# Side-chain swaps in a minibinder against a calcineurin-like phosphoesterase

The target is a calcineurin-like phosphoesterase from the Terrabacteria group.

Target sequence: MSKVWFISDTHFFHTNIIKYCDRPFKDVEEMNETIIKNWNKTIKKEDKVFFLGDLFLGKQEVGKELVRRLNGNKVLIMGNHDKYSITYYLSLGFKEVYRYPILYKKFFLLSHEPIKFANGTPFLNIHGHIHNNGYRNDMEINENNYFNVSVENINYTPIDFMEIKKIRGFD

Starting binder: SEEQKKLRAAYKLLMRLLDLEKGYEEDEYSREVFRKRLDVIAEELAELSEEDREDVLEDFKELVSEEVFEYVERKVKEILKKR

Backbone model:
């Protein structure tokens, strides 16, 4: 049975992200290769991967070689750094590409940025964007309804959807 | 640390610029409002150290349109010249 995985905010080739987010790599080459290794060690070719935005920094040619190296049936929810067209990302091999949040299996709201929603609703927002920062105070959220999959929070390794559900009591 | 606070602030400026450009491209506000908000970012960029500002501007150049980058770069230079 194929698995479903989540990851976000890899920022491949983005040298400055290492210092911005205090990532434990000496340089961008080490960062890229470590994350690719973790991805492919975890994700099999038949698996589904939700990538919740901010894939890489660079020209379009860089993206083609990069995505070719990544296992799985990939779905992109575009983030702030994903500046190219939907058609471009589909051409890289993403099976689906979304500019906006989607609802997955009724209760799982998938987005690049955390989304505020009404208290008492049965959603879990799986998101990225904020890296290793806290949620904004003016959102007034219940953190039990949120799961941050920015790489800084998941040891630079895709996380199993079944594990997310178990941690948040959605199983 | 104080250095980590400045680096996080620099990255937040980059993210704000990308959000502003996306909103402008989607017609969420006028060109005049867009430029006023870019001016605020330019003021904040001028407060960074030269090294941090150069790093953020390098990222800006790669991620935003040439027109937006040139506008912000010009405004930063104007601000620094007056100081």
């Amino acid at each position: 049975m194929s698995k479903v995985w989540f990851i976000s905010d890899t920022h491949f080739f983005h040298t400055n992200i290492i210092k911005y987010c205090d990532r434990p790599f000496k340089d961008v080459e080490e960062m890229n290769e470590t994350i690719i290794k973790n991805w492919n060690k975890t994700i099999k070719k038949e698996d589904k991967v939700f990538f919740l935005g901010d894939l890489f920094l660079g020209k379009q040619e860089v993206g083609k070689e990069l995505v070719r190296r990544l296992n799985g049936n990939k779905v992109l929810i575009m983030g702030n750094h994903d500046k190219y067209s939907i058609t471009y990302y589909l051409s890289l091999g993403f099976k689906e590409v979304y500019r906006y949040p989607i609802l997955y299996k009724k209760f799982f709201l998938l987005s690049h940025e955390p989304i505020k929603f009404a208290n008492g609703t049965p959603f879990l927002n799986i998101h990225g964007h904020i890296h290793n920062n806290g949620y904004r105070n003016d959102m007034e959220i219940n953190e039990n309804n949120y799961f941050n999959v920015s790489v800084e929070n998941i040891n630079y390794t895709p996380i199993d959807f079944m594990e997310i559900k178990k941690i948040r009591g959605f199983d | 640390s104080e250095e980590q606070k400045k680096l996080r602030a620099a990255y937040k400026l980059l993210m704000r610029l990308l959000d502003l450009e996306k909103g402008y491209e989607e017609d969420e506000y006028s060109r005049e409002v867009f430029r006023k908000r870019l001016d605020v970012i330019a003021e904040e960029l001028a407060e960074l150290s030269e090294e941090d500002r150069e790093d953020v501007l390098e990222d800006f150049k790669e991620l935003v349109s040439e027109e937006v980058f040139e506008y912000v770069e010009r405004k930063v230079k104007e601000i620094l010249k007056k100081r």

All structures and binding changes here are computational predictions, not experimental observations.

## Mutant 1: R8→L, D59→L

Binder R8, on helix 1, only grazes target Y20, N132 and N133, while D59, on helix 3, hydrogen-bonds to target H14, N16 and Y20. The swaps are predicted to weaken binding severely. No reliable pose emerges. Leucine cannot make the aspartate's hydrogen bonds, a likely cause, though R8→L may contribute.

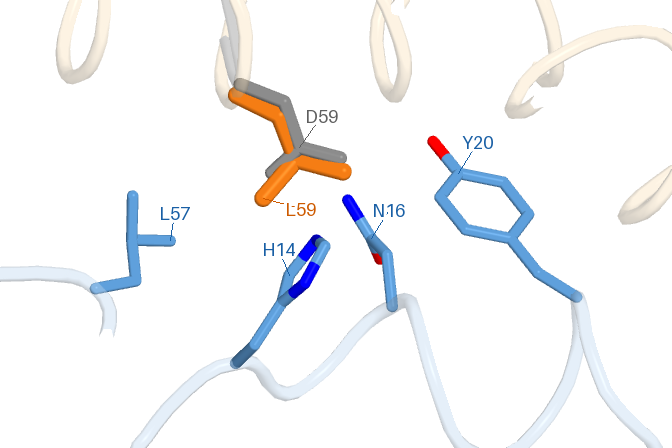
D59→L, laid onto the earlier pose, with the old side chain gray, the new one orange and target H14, N16, Y20 and L57 blue. Each close-up shows one of several predicted models, with close polar atoms joined by dashes; only those that persist from model to model count as bonds in the text.

## Mutant 2: Y11→L, D19→L

On helix 1, binder Y11 rests against target I17, Y20, C21 and H131 and hydrogen-bonds to H11 and H131. Binder D19 hydrogen-bonds to target N80, near the like-charged E113. The modelled interface deteriorates. Neither leucine keeps the hydrogen bonds, and L11 misses target C21, suggesting that it fills this pocket less well than a ring.

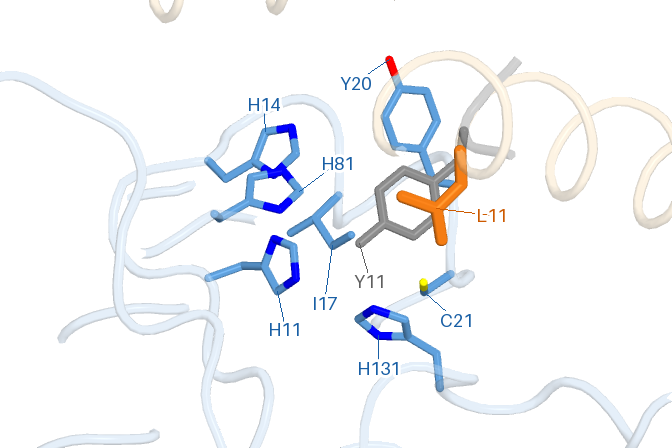
Y11→L among target H11, H14, I17, Y20, C21, H81 and H131.

## Mutant 3: Y11→T, L63→H

Binder Y11 occupies that pocket, and L63, on helix 3, leans on target L57 and H81. The modelled interaction gets much weaker, and the binder cannot be placed with confidence. Shrinking one hydrophobic contact while making another more polar probably undermines both helices' hold.

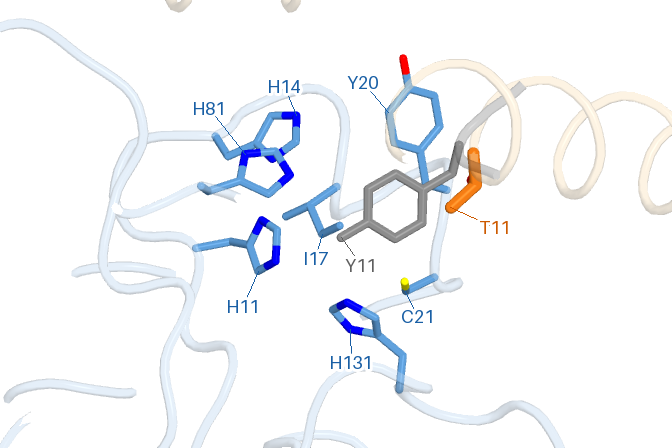
Y11→T beside target I17, Y20, C21 and H131.

## Mutant 4: L7→I, Y11→F

Binder L7, on helix 1, touches target K19, and Y11 hydrogen-bonds to target H11 and H131. The modelled interface improves, making this mutant the incumbent. I7 adds contact with target Y20, while F11 gives up the hydrogen bonds but preserves the ring's packing. The hydroxyl appears dispensable, although the gain cannot be assigned to either swap alone.

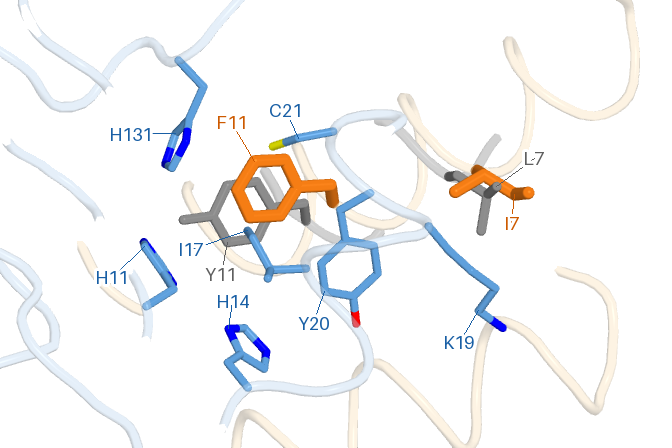
L7→I and Y11→F with target H11, I17, K19, Y20, C21 and H131.

## Mutant 5: F11→Q, L18→A, E58→D

Binder F11 fills the pocket, L18 on helix 1 brushes target N80 and H81, and E58 on helix 3 skims target N16. Predicted binding weakens sharply. Q11 retains only target Y20, A18 touches target N80, and D58 has no stable partner. Lost aromatic packing plausibly outweighs the contacts gained elsewhere.

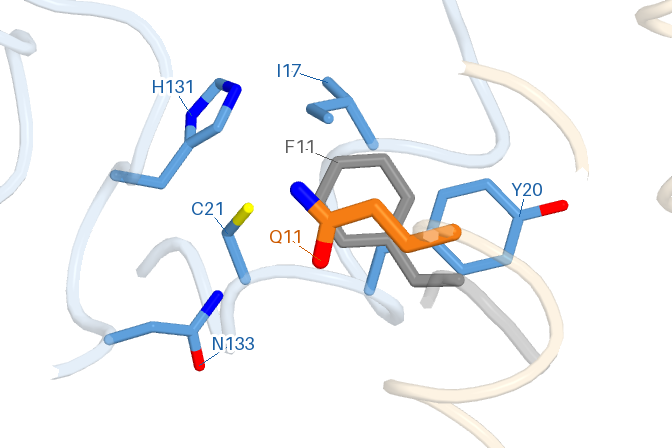
F11→Q near target I17, Y20, C21, H131 and N133.

## Mutant 6: M15→N

Binder M15, on helix 1, makes only glancing contact with target H129 and N133. This swap is predicted to strengthen binding and joins the incumbent. N15 hydrogen-bonds to target N80 and H81, and binder E51 gains a salt bridge to target K19. A short amide seems to suit this polar patch better than a loosely placed methionine.

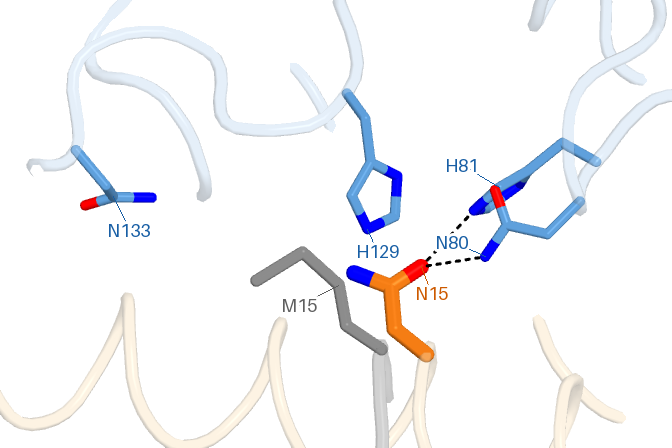
M15→N with target N80, H81, H129 and N133.

## Mutant 7: F11→L, N15→Q, D59→E

Binder F11 sits in the pocket, N15 bonds to target N80 and H81, and D59 to target H14, N16 and Y20. The modelled interface deteriorates greatly. E59 keeps its hydrogen bonds, but L11 loses target C21 and H131, and Q15 trades its bonds for contact with target H129. The helix 1 losses are the likelier explanation.

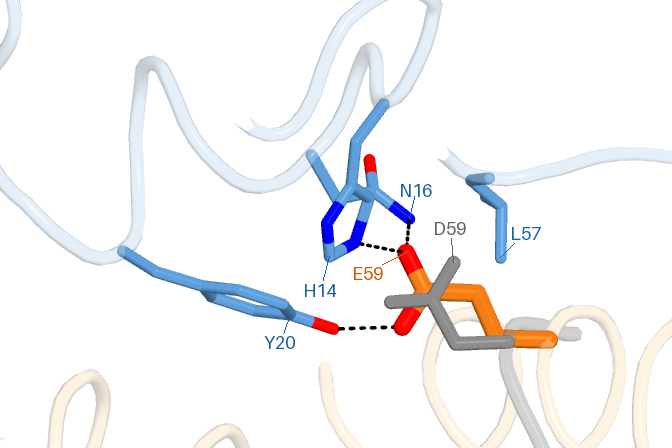
D59→E facing target H14, N16, Y20 and L57.

## Mutant 8: I7→V, L18→F, E58→P

In the incumbent, I7 lies against target K19 and Y20, L18 meets target H81, and E58 hydrogen-bonds to target N16. The modelled interaction becomes far weaker, leaving no trustworthy pose to inspect. Proline may distort helix 3 right beside binder D59, though the size changes on helix 1 could also matter.

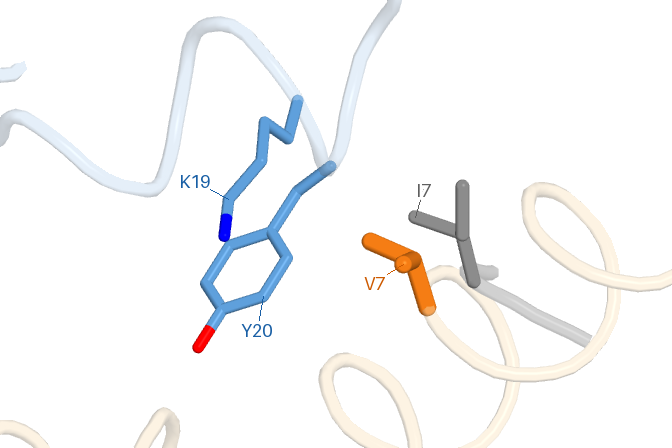
I7→V next to target K19 and Y20.

## Mutant 9: L14→D, E51→Y, D55→N

Binder L14, on helix 1, contacts target H81. On helix 3, E51 and D55 form salt bridges with target K19, and D55 also engages target N16. Together the swaps are predicted to weaken binding substantially. D14 loses target H81, and binder D52 pairs with target K19 as the old bridges vanish. Placing a charge where leucine packed may be the main cost.

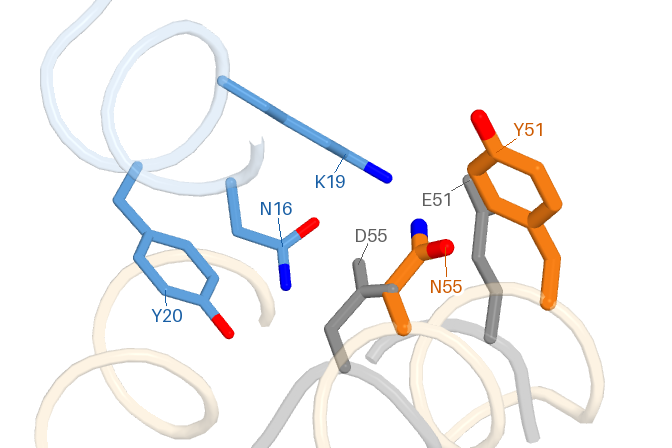
D55→N and E51→Y with target N16, K19 and Y20.

## Mutant 10: F11→W, L18→N

Binder F11 nestles among target I17, Y20, C21 and H131, and L18 touches target H81. The modelled interface deteriorates badly. W11 keeps the same partners and N18 hydrogen-bonds to the backbone of target N80, though binder E51 loses its salt bridge. These contacts hardly explain so large a drop; an oversized ring or the missing leucine might.

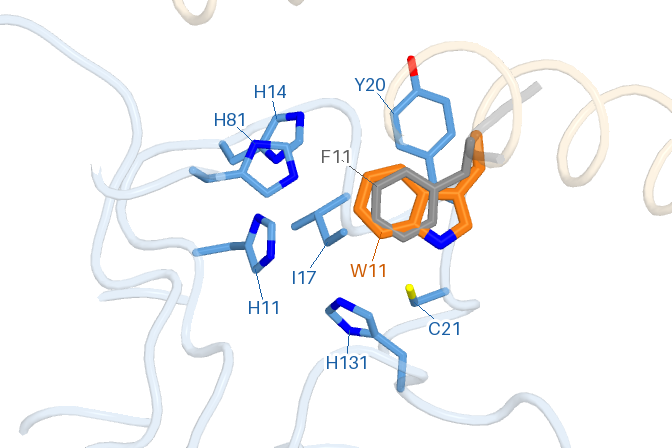
F11→W amid target I17, Y20, C21, H81 and H131.

## Mutant 11: R8→Y, D19→E, D55→T

Binder R8 scarcely reaches the target, D19 sits near target E113, and D55 engages target N16 and K19. Predicted binding is essentially unchanged, so the incumbent stays. Y8 contacts target C21 and hydrogen-bonds to N133 and the I130 backbone. T55 replaces the salt bridge to target K19 with a hydrogen bond, and E19 still faces a like charge. Gains and losses may cancel.

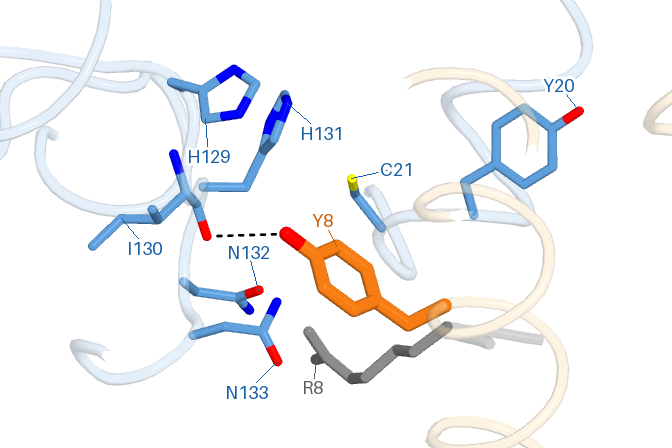
R8→Y beside target Y20, C21, I130, N132 and N133.

## Mutant 12: I7→L, F11→L, D55→E

Binder I7 touches target K19 and Y20, F11 fills the pocket, and D55 pairs with target K19. The modelled interaction gets considerably weaker. L7 and E55 preserve their predecessors' contacts, whereas L11 again misses target C21. That points to the lost ring, without isolating it.

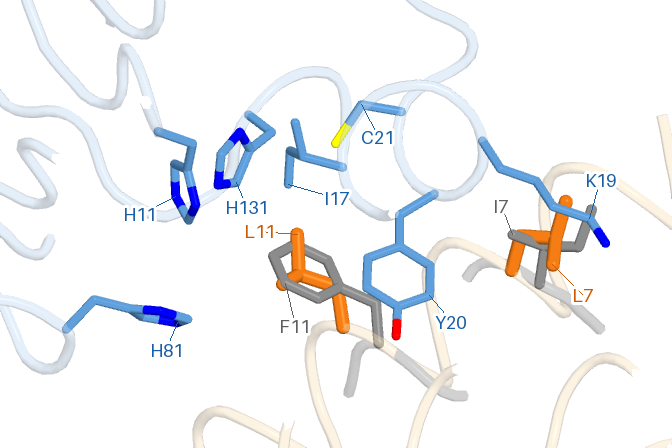
F11→L and I7→L with target I17, K19, Y20, C21 and H131.

## Mutant 13: F11→L, N15→F

Binder F11 supplies the pocket's ring, and N15 hydrogen-bonds to target N80 and H81. This pair is predicted to weaken binding greatly. F15 lies against target H11, N80, H129 and H131 without hydrogen bonding, and L11 lacks target C21. A ring one turn along the helix apparently cannot compensate for those losses.

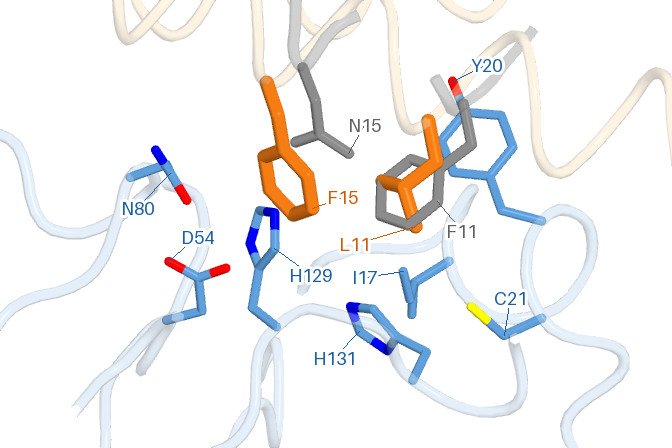
F11→L and N15→F among target I17, Y20, C21, N80, H129 and H131.

## Mutant 14: R8→E, D59→N

Binder R8 lightly contacts target Y20, N132 and N133, while D59 bonds to target H14, N16 and Y20. The modelled interface deteriorates severely, with no dependable placement for the binder. Asparagine matches aspartate in size, so the carboxylate's charge or acceptor pattern may matter. The charge reversal at position 8 is another candidate.

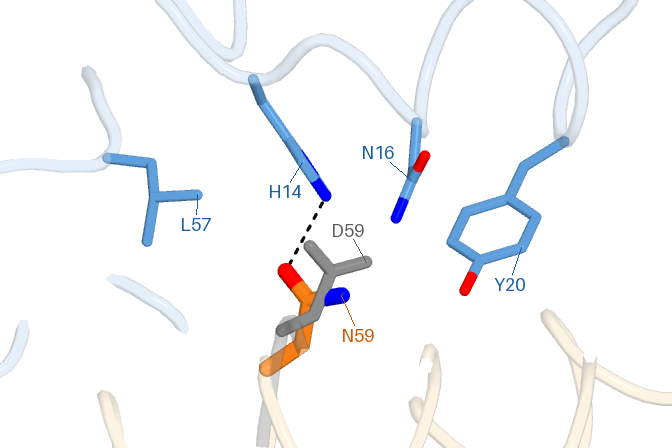
D59→N facing target H14, N16, Y20 and L57.

## Mutant 15: L14→F, D55→S

Binder L14 rests on target H81, and D55 lies against target N16 while pairing with K19. The modelled interaction gets weaker. F14 finds no additional partner. S55 hydrogen-bonds to target K19 and keeps its backbone bond to N16 but no longer packs there, and binder E51 loses its salt bridge. A looser hold by helix 3 could account for the decline.

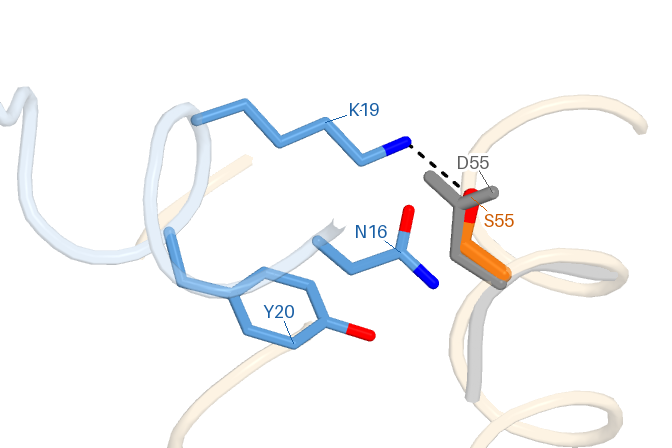
D55→S with target N16, K19 and Y20.

## Mutant 16: D52→N, F60→L, I79→G

Binder D52 and F60, on helix 3, and I79, on helix 4, have no persistent contact with the target. The modelled interface improves, and all three swaps enter the incumbent. The new residues make no lasting target contact either, so contacts do not explain the gain. A shift in how the binder's helices settle together is conceivable.

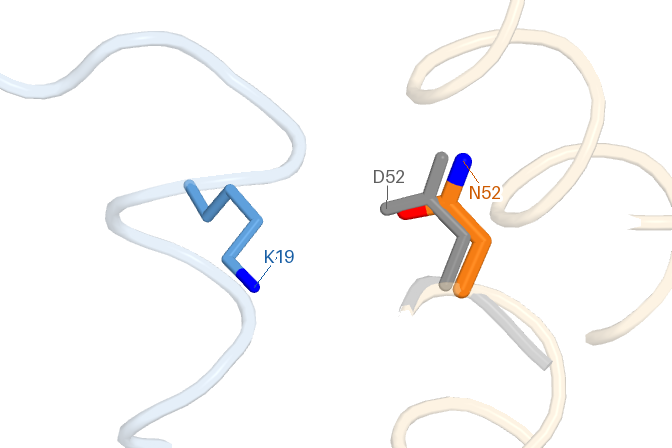
D52→N shown with target K19.

## Mutant 17: D55→E, D59→N

Binder D55 engages target N16 and K19, and D59 hydrogen-bonds to target H14, N16 and Y20. The swaps are predicted to weaken binding sharply. E55 keeps only the salt bridge, N59 bonds only to target H14, and binder E58 also lets go of target N16. The polar network around N16 seems to unravel, consistent with a need for the carboxylate at binder position 59.

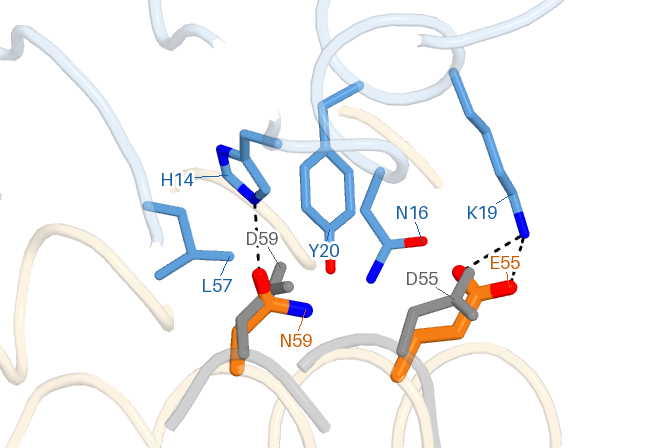
D59→N and D55→E near target H14, N16, K19, Y20 and L57.

## Mutant 18: Q4→R, K22→R, D55→N

On helix 1, binder Q4 hydrogen-bonds to the backbone of target Y20, and K22 grazes target R99. Binder D55 pairs with target K19. The modelled interaction holds about level, and the incumbent is retained. R4 bonds to the backbone of target K19 and Y20, and R22 to that of target G79. N55 loses the salt bridge but stays against target N16, suggesting that the bridge is dispensable or offset by the new bonds.

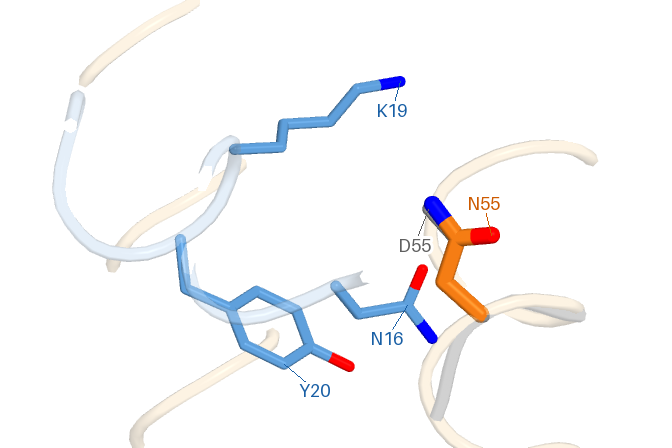
D55→N beside target N16, K19 and Y20.

## The final design

Mutant 16 is the overall best, carrying L7→I, Y11→F, M15→N, D52→N, F60→L and I79→G. It is predicted to bind far more strongly than the starting design, through a confidently modelled interface.

Final binder: SEEQKKIRAAFKLLNRLLDLEKGYEEDEYSREVFRKRLDVIAEELAELSEENREDVLEDLKELVSEEVFEYVERKVKEGLKKR

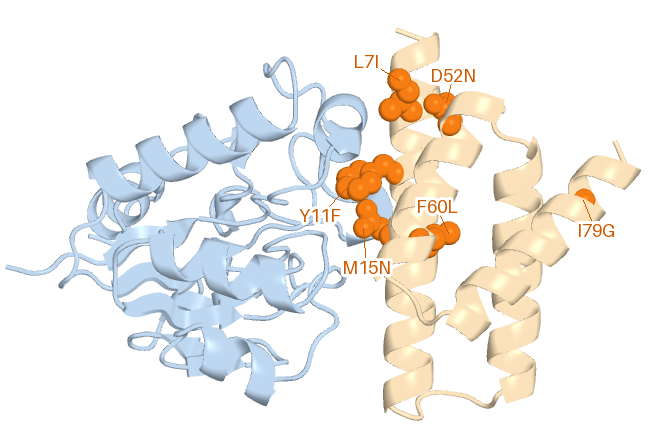
The final complex, with the target pale blue, the binder pale orange and side chains that differ from the start as orange spheres.

## What this target wants from a binder

On binder helix 1, the predictions favor phenylalanine at position 11, against target I17, Y20, C21 and H131, and asparagine at 15, bonding to target N80 and H81. Only the asparagine's benefit is isolated by a single swap. Aliphatic side chains surround this pair: I7 against target K19 and Y20, and L14 and L18 against target H81.

On helix 3, they favor aspartate at 59 for its hydrogen bonds to target H14, N16 and Y20. Position 55 appears to suit a compact polar residue that packs against target N16, with aspartate retained and threonine or asparagine tolerated in some combinations. Binder E51 pairs with target K19, while E62 and L63 cover target L57.

The predictions disfavor leucine, threonine, glutamine or tryptophan at binder position 11, larger residues at 15, a charge at 14, a neutral residue at 59 and proline within helix 3, although each warning rests on combined swaps. Extra contacts from positions 4, 8 and 22 bring no net predicted gain in the combinations tried, whereas positions away from the interface can still matter.